# Mutating a nanobody against an HxlR family regulator

Our target was an HxlR family transcriptional regulator from Actinomycetes, and the site was a largely helical surface with adjoining loops.

Here is the target: MSNFDVFLSDCPARTTLGLIGNTWVAVVLVALGEQPRRYTALQARIGGISKKMLTQTLRDLERHGLVARPADHRYHLTELGRSLLDPIGALVRWAEEHTDELLDAQSVAR

And here is the starting nanobody: QVQLQESGGGLVQAGGSLRLSCAASGSDFSDASMGWYRQAPGKQREFVAISFKGDLDYAGSVKGRFTISRDNAKNTVYLQMNSLEPEDTAVYYCNVFDKFRNYWGQGTQVTVSA

In silico complex, binder last:
Amino acid sequence: MSNFDVFLSDCPARTTLGLIGNTWVAVVLVALGEQPRRYTALQARIGGISKKMLTQTLRDLERHGLVARPADHRYHLTELGRSLLDPIGALVRWAEEHTDELLDAQSVAR
Amino acid sequence: QVQLQESGGGLVQAGGSLRLSCAASGSDFSDASMGWYRQAPGKQREFVAISFKGDLDYAGSVKGRFTISRDNAKNTVYLQMNSLEPEDTAVYYCNVFDKFRNYWGQGTQVTVSA
Repeated sequence: MSNFDVFLSDCPARTTLGLIGNTWVAVVLVALGEQPRRYTALQARIGGISKKMLTQTLRDLERHGLVARPADHRYHLTELGRSLLDPIGALVRWAEEHTDELLDAQSVAR
Repeated sequence: QVQLQESGGGLVQAGGSLRLSCAASGSDFSDASMGWYRQAPGKQREFVAISFKGDLDYAGSVKGRFTISRDNAKNTVYLQMNSLEPEDTAVYYCNVFDKFRNYWGQGTQVTVSA
């Protein structure tokens, strides 16, 4: 097993962390975790995403091998993309569980 | 605690049929995404079929031959596989995605002989 060190400036794992730290990446992956979706269905599922941002996000996910679109025009998760749902799901759940606490902290920090 | 129990795999001649079952326990999965993936030797695990809130979807290679169904009262998803071909040989995995949690079964072997 290769030793990747996230504390090194050239660590390849930092690219993955940067990718999954993007909100639109996370919500697109979760939406495709529910089922394959055509572009318009995906936009409708994700409140507030623009066509420009959805298109960019899908291109990034395809480039990284996380999402594919077969001939039937439905985007779906690859095996690698689906494996990413576990860490993303944990982050989403943590965020939802602690939203009130985080908002309170922001109100006090002035 | 969530458990997924797959059954129904085995050895079958080309042209034959098998029916896979995946019984889920530990939660009510009526609103969950439930489906099937498969992994052939030397290949990546690939999508086969999925059921989500009445919507069904299939990989192109199995469309028309495989049928996914579910029984929410039994918390169970099925895969009816007809007209099996040697290239359908793989370990078949049950997948459930619910409330941002991703669950996998342990897999059941399907082998299709020429």

Numbering runs sequentially along each chain, without an antibody scheme. The nanobody's CDR1 and CDR2 loops lay against target Glu34 to Pro36, with CDR2 also reaching Arg74. CDR3 covered the target helices bearing Val30 and Arg82 to Arg93.

Each mutant was made from, and compared with, the best design so far, the incumbent. All structures and outcomes were computed by a predictive model, and none was confirmed experimentally.

## p.Tyr58His and p.Phe97Ala

Histidine at 58 with alanine at 97 was predicted to destabilize the complex severely. In CDR3, Phe97 had rested against target Val30, Gly33, Glu34 and Leu85, whereas Tyr58 had no steady contact. The mutant could not be placed reliably, so we can only suspect the missing ring at 97.

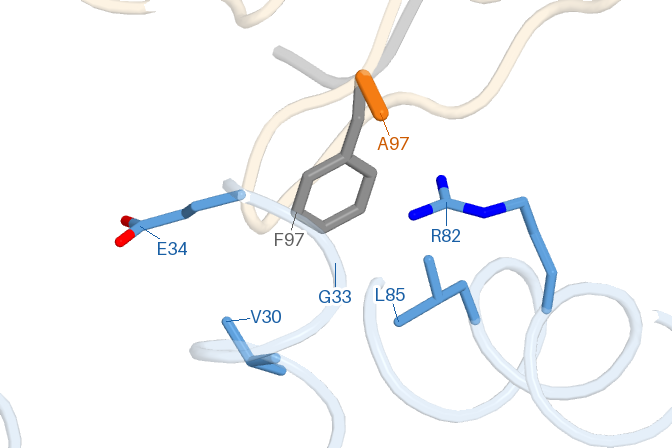
Here is p.Phe97Ala near target Val30, Glu34 and Leu85, with the old side chain gray, the new orange and the target's residues blue. These views use one predicted model apiece and draw its polar contacts as dashes; a bond that most other predictions lack is treated as absent in the text.

## p.Ser33Thr and p.Arg101Thr

Threonines at 33 and 101 were inferior by the score. Thr33 kept serine's hydrogen bond to the target Glu34 backbone, and Thr101 replaced a like-charge encounter with target Arg93 by a hydrogen bond. That sounds harmless, but binder Asn95 lost its bond to target Arg82, a possible cause.

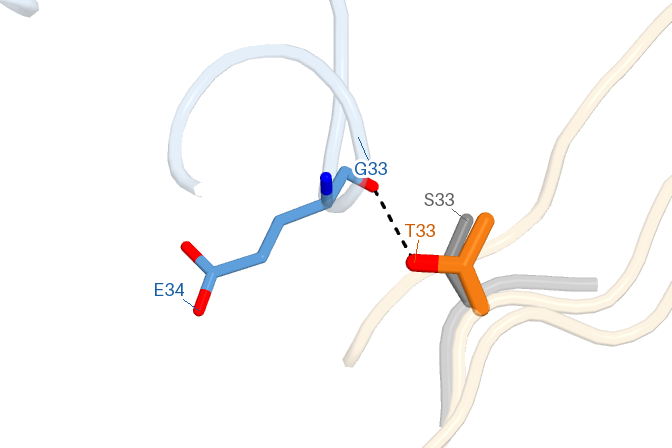
We see p.Ser33Thr beside target Gly33 and Glu34.

## p.Phe52Leu and p.Phe97Arg

With leucine at 52 and arginine at 97, predicted affinity was far lower. No dependable arrangement emerged. Phe52 had lain against target Glu34 and Gln35; removing that ring, or bringing a charge toward hydrophobic target Val30 and Leu85, may have been responsible.

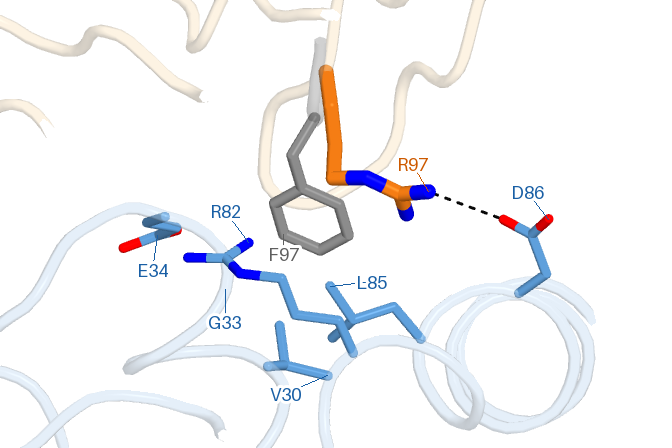
This is p.Phe97Arg among target Val30, Glu34, Arg82 and Leu85.

## p.Ser33Ile and p.Tyr58His

Isoleucine at 33 with histidine at 58 was expected to hurt badly. The docking was again uncertain. Isoleucine lacks serine's hydroxyl and might crowd the target Glu34 backbone, although His58 had also appeared in an earlier large loss.

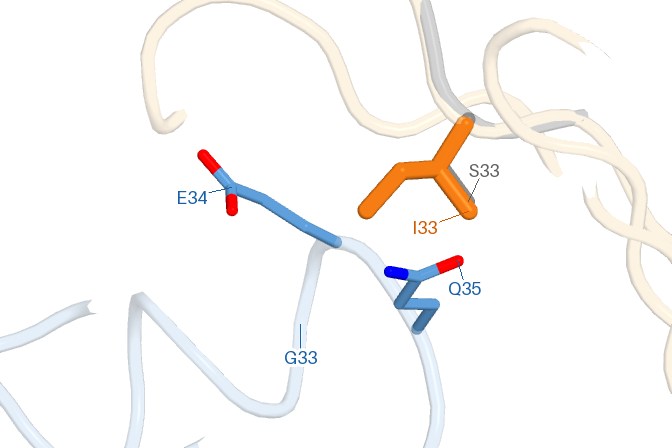
Laid onto the incumbent's pose, p.Ser33Ile appears with target Gly33, Glu34 and Gln35.

## p.Asp57Glu and p.Phe100His

Glutamate at 57 with histidine at 100 left predicted affinity about level, and the incumbent stayed. Glu57 preserved the salt bridge to target Arg74. His100 retained phenylalanine's packing against target Val30, Gly89 and Val92, adding hydrogen bonds to Arg93 and Glu96. A polar ring therefore seemed tolerable here.

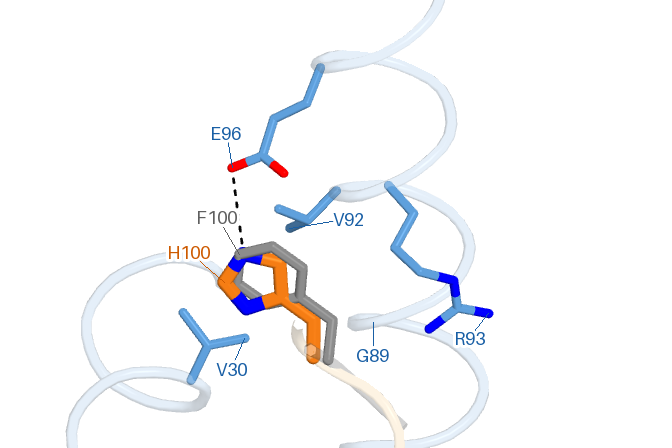
Target Val30, Val92, Arg93 and Glu96 surround p.Phe100His.

## p.Phe52Met and p.Asp55Glu

Methionine at 52 with glutamate at 55 was predicted to diminish binding sharply. Glu55 hydrogen-bonded to target Gln35, which Asp55 had only grazed, but Met52 lost the ring's contact with that residue. A flexible chain may have been a poor substitute for a flat face.

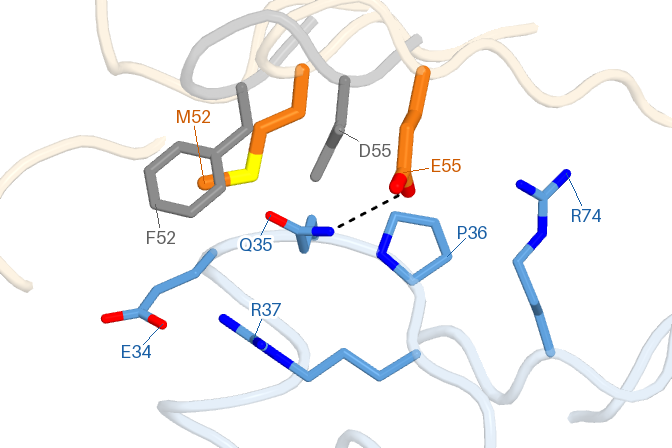
Both p.Phe52Met and p.Asp55Glu appear near target Glu34, Gln35 and Pro36.

## p.Ile50Leu and p.Phe52Trp

Leucine at 50 with tryptophan at 52 was inferior by the score. Position 50 shifted from target Pro36 to Gln35, and the larger ring reached target Arg37 while keeping its earlier partners. Notice that touching more of the target did not guarantee a better fit.

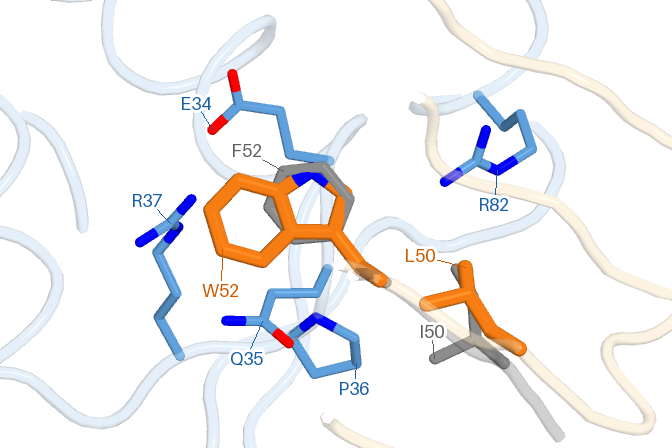
Here are p.Ile50Leu and p.Phe52Trp along target Glu34 to Arg37.

## p.Ile50Arg and p.Phe97Ile

Arginine at 50 with isoleucine at 97 was roughly neutral by the score and was not kept. Arg50 left target Pro36 and approached the like-charged Arg82, while Ile97 retained only target Gly33. New contacts perhaps compensated: binder Phe100 reached target Ala26 and Ile88, and binder Arg101 formed a salt bridge with target Glu96.

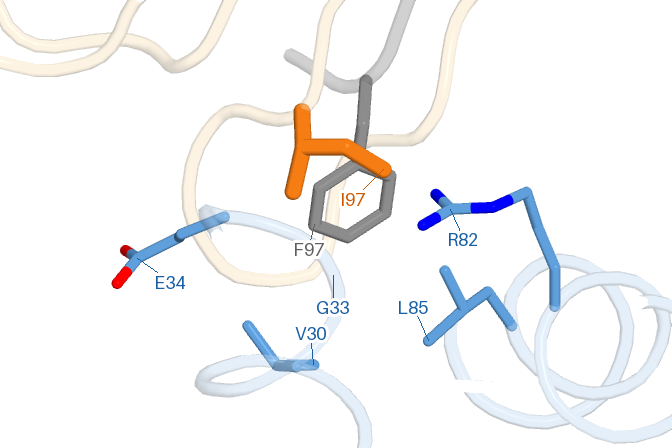
We see p.Phe97Ile with target Val30, Gly33 and Leu85.

## p.Phe97Tyr and p.Phe100Tyr

Tyrosines at 97 and 100 were predicted to boost binding, and this mutant became the incumbent. Tyr97 held target Gly33, Glu34 and Leu85 but released Val30. Tyr100 kept its packing and hydrogen-bonded to target Glu96 and, through a backbone contact, Arg93. Binder Asn102 gained a backbone bond to target Asp86. Adding hydroxyls while preserving the rings plausibly suited this partly polar surface, though neither mutation was tested alone.

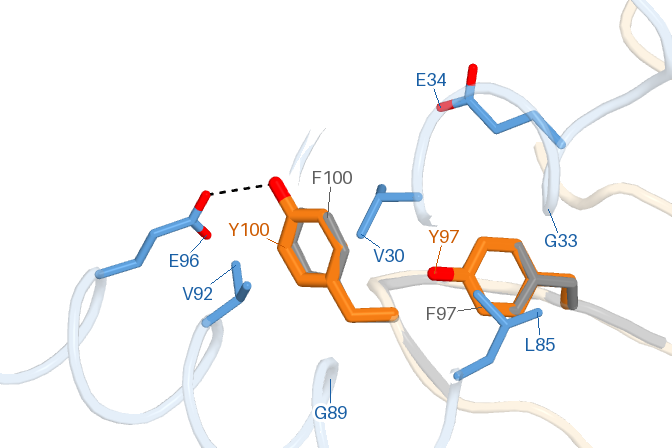
Both p.Phe97Tyr and p.Phe100Tyr appear with target Glu34, Leu85, Val92 and Glu96.

## p.Phe52Val and p.Tyr97Asn

Valine at 52 with asparagine at 97 was far inferior to the new incumbent by the score. Val52 merely brushed target Gln35, and Asn97 kept only target Gly33. New salt bridges, from binder Lys99 and Arg101 to target Glu96 and Asp86 respectively, apparently could not replace the lost packing.

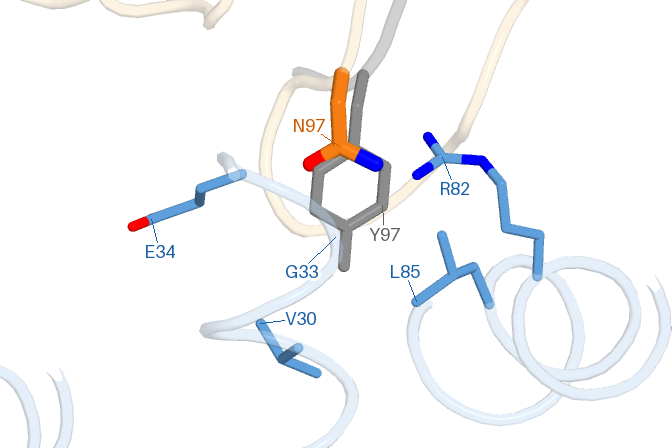
This is p.Tyr97Asn beside target Gly33, Glu34 and Leu85.

## p.Phe52Trp and p.Tyr100Leu

Tryptophan at 52 with leucine at 100 was predicted to destabilize the complex greatly. Trp52 kept phenylalanine's partners. Leu100 still covered target Val30, Gly89 and Val92 but lost the bond to Glu96. That loss may have mattered, though tryptophan's bulk could share the blame.

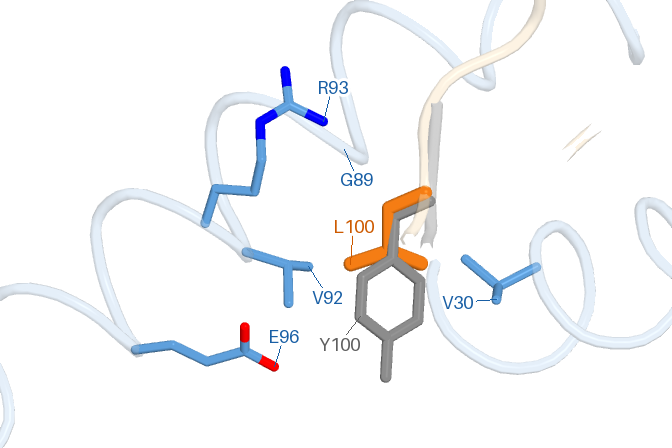
Target Val30, Val92 and Glu96 frame p.Tyr100Leu.

## p.Phe52Val and p.Arg101Leu

With valine at 52 and leucine at 101, predicted affinity was much lower. Leu101 stayed against target Arg93 without the like charge, but Val52 scarcely reached target Glu34 and Gln35, again suggesting a need for the ring. Binder Arg45 also lost its backbone bond to target Glu79.

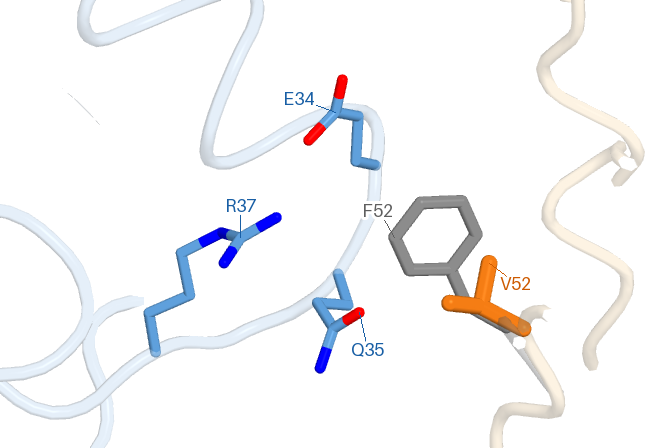
Here is p.Phe52Val near target Glu34, Gln35 and Arg37.

## p.Tyr97Met and p.Arg101Gln

Methionine at 97 with glutamine at 101 was expected to hurt considerably. Met97 exchanged target Glu34 for Val30, while Gln101 remained against target Arg93. These modest changes did not explain so large a drop.

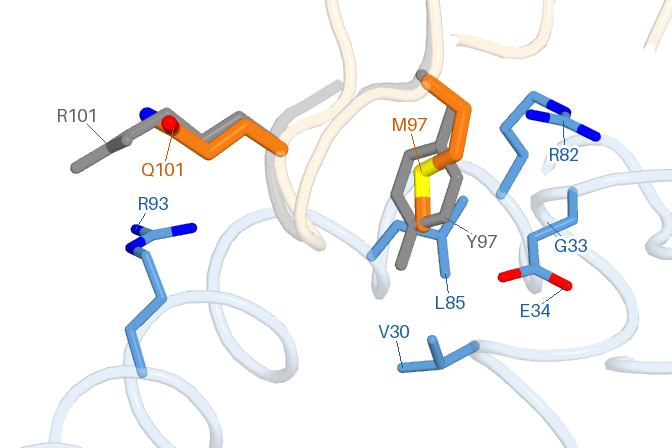
We see p.Tyr97Met and p.Arg101Gln with target Val30, Glu34, Leu85 and Arg93.

## p.Ile50Gly and p.Asp55Leu

Glycine at 50 with leucine at 55 was predicted to diminish binding. In this incumbent, Ile50 leaned on target Gln35 and Asp55 hydrogen-bonded to it. Glycine made no lasting contact and leucine only skimmed it, so CDR2 probably lost some of its hold there.

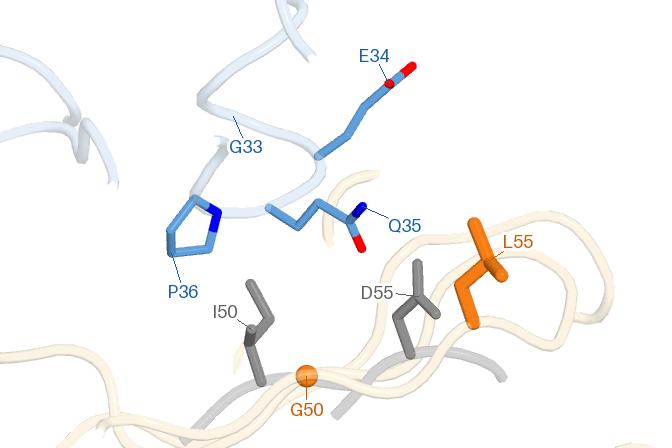
Both p.Ile50Gly and p.Asp55Leu appear along target Gly33 to Pro36.

## p.Phe52Tyr and p.Asn102Asp

Tyrosine at 52 with aspartate at 102 was predicted to stabilize the complex, and both were carried forward. Tyr52 preserved the ring's packing and added a hydrogen bond to target Glu34. In CDR3, Asp102 turned a hydrogen bond with target Arg82 into a salt bridge. Each added complementary chemistry with little change in shape, so either could have contributed.

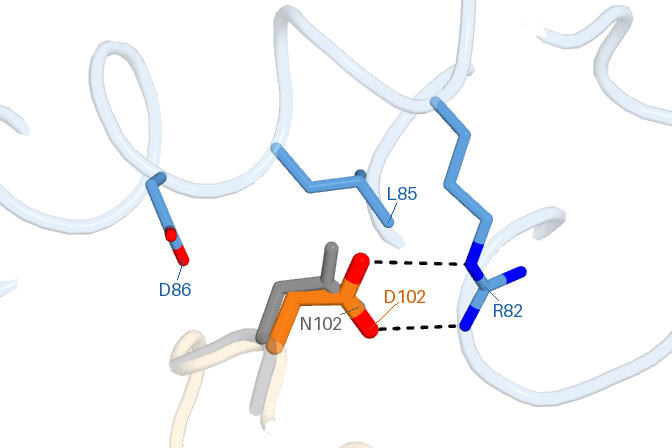
This is p.Asn102Asp beside target Arg82, Leu85 and Asp86.

## p.Tyr52Phe and p.Asp102Phe

Phenylalanines at 52 and 102 were far inferior by the score. The new hydrogen bond and salt bridge both vanished, and binder Asn95 and Trp104 also lost interactions with target Arg82. Since position 52 merely reverted, I would suspect the bulky, uncharged Phe102 of disturbing that network.

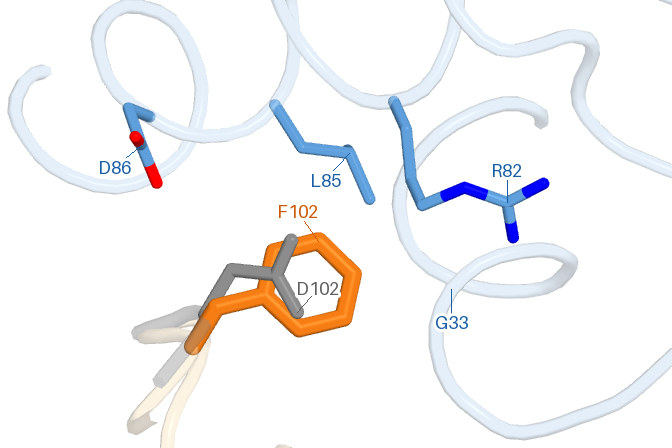
Target Arg82, Leu85 and Asp86 are drawn around p.Asp102Phe.

## p.Ser33Trp and p.Tyr100Met

Tryptophan at 33 with methionine at 100 gave far lower predicted affinity. Without a trustworthy model of the complex, we can only infer why. Tryptophan may not fit where serine met the target Glu34 backbone, and methionine cannot reproduce tyrosine's bond to target Glu96.

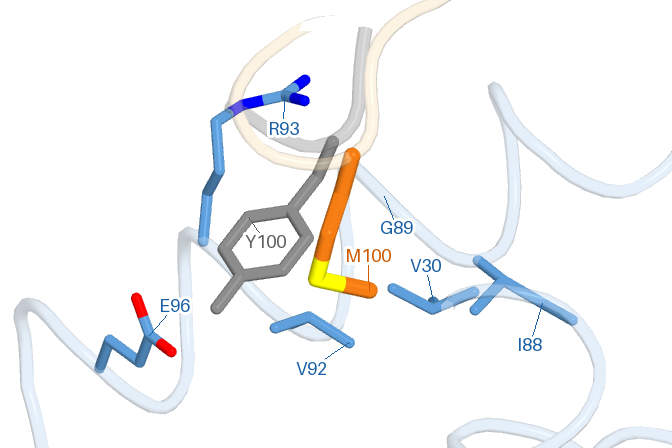
Overlaid on the incumbent's pose, p.Tyr100Met appears with target Val30, Val92 and Glu96.

## p.Asp57Thr and p.Asp98His

Threonine at 57 with histidine at 98 was expected to help, and this mutant became the incumbent. Thr57 rested against target Arg74 where aspartate had formed a salt bridge, while position 98 had no stable contact before or after. Two negative charges were removed, but the contacts did not explain the gain.

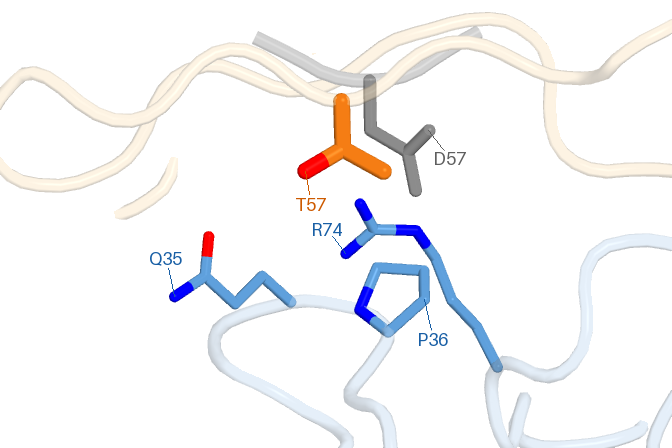
Here is p.Asp57Thr with target Gln35, Pro36 and Arg74.

## What this target wants from a binder

The best design combined p.Phe52Tyr, p.Asp57Thr, p.Phe97Tyr, p.Asp98His, p.Phe100Tyr and p.Asn102Asp. It was far superior to the start by the score, with a confidently predicted interface.

Its sequence was: QVQLQESGGGLVQAGGSLRLSCAASGSDFSDASMGWYRQAPGKQREFVAISYKGDLTYAGSVKGRFTISRDNAKNTVYLQMNSLEPEDTAVYYCNVYHKYRDYWGQGTQVTVSA

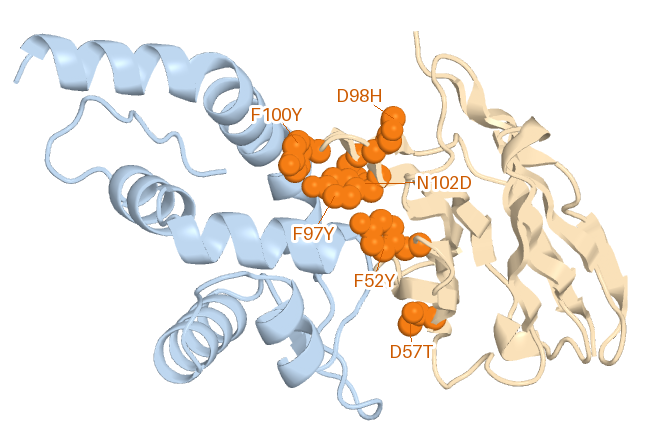
The whole final complex shows the target in pale blue, the binder in pale orange and the side chains changed from the start as orange spheres.

So what should we take away? The predictions favored tyrosines at binder positions 52, 97 and 100: the first against target Glu34 and Gln35, the second over Gly33 and Leu85, and the third spanning Val30 and Val92 to reach Glu96. They also favored aspartate at 102, which joined binder Tyr37, Asn95 and Trp104 around target Arg82. In support, they favored a small serine at 33, isoleucine at 50 and aspartate at 55 beside target Gln35, and threonine at 57 paired with histidine at 98.

The predictions disfavored mutants with larger residues at 33, nonaromatic residues or tryptophan at 52, leucine or methionine at 100, or phenylalanine at 102. Removing the ring at 97 accompanied large losses, except in the isoleucine mutant. Because mutations came in pairs, these preferences remain inferences. Broadly, the predictions favored preserving a shape that already fitted, then adding polar groups that matched the target's nearby charges.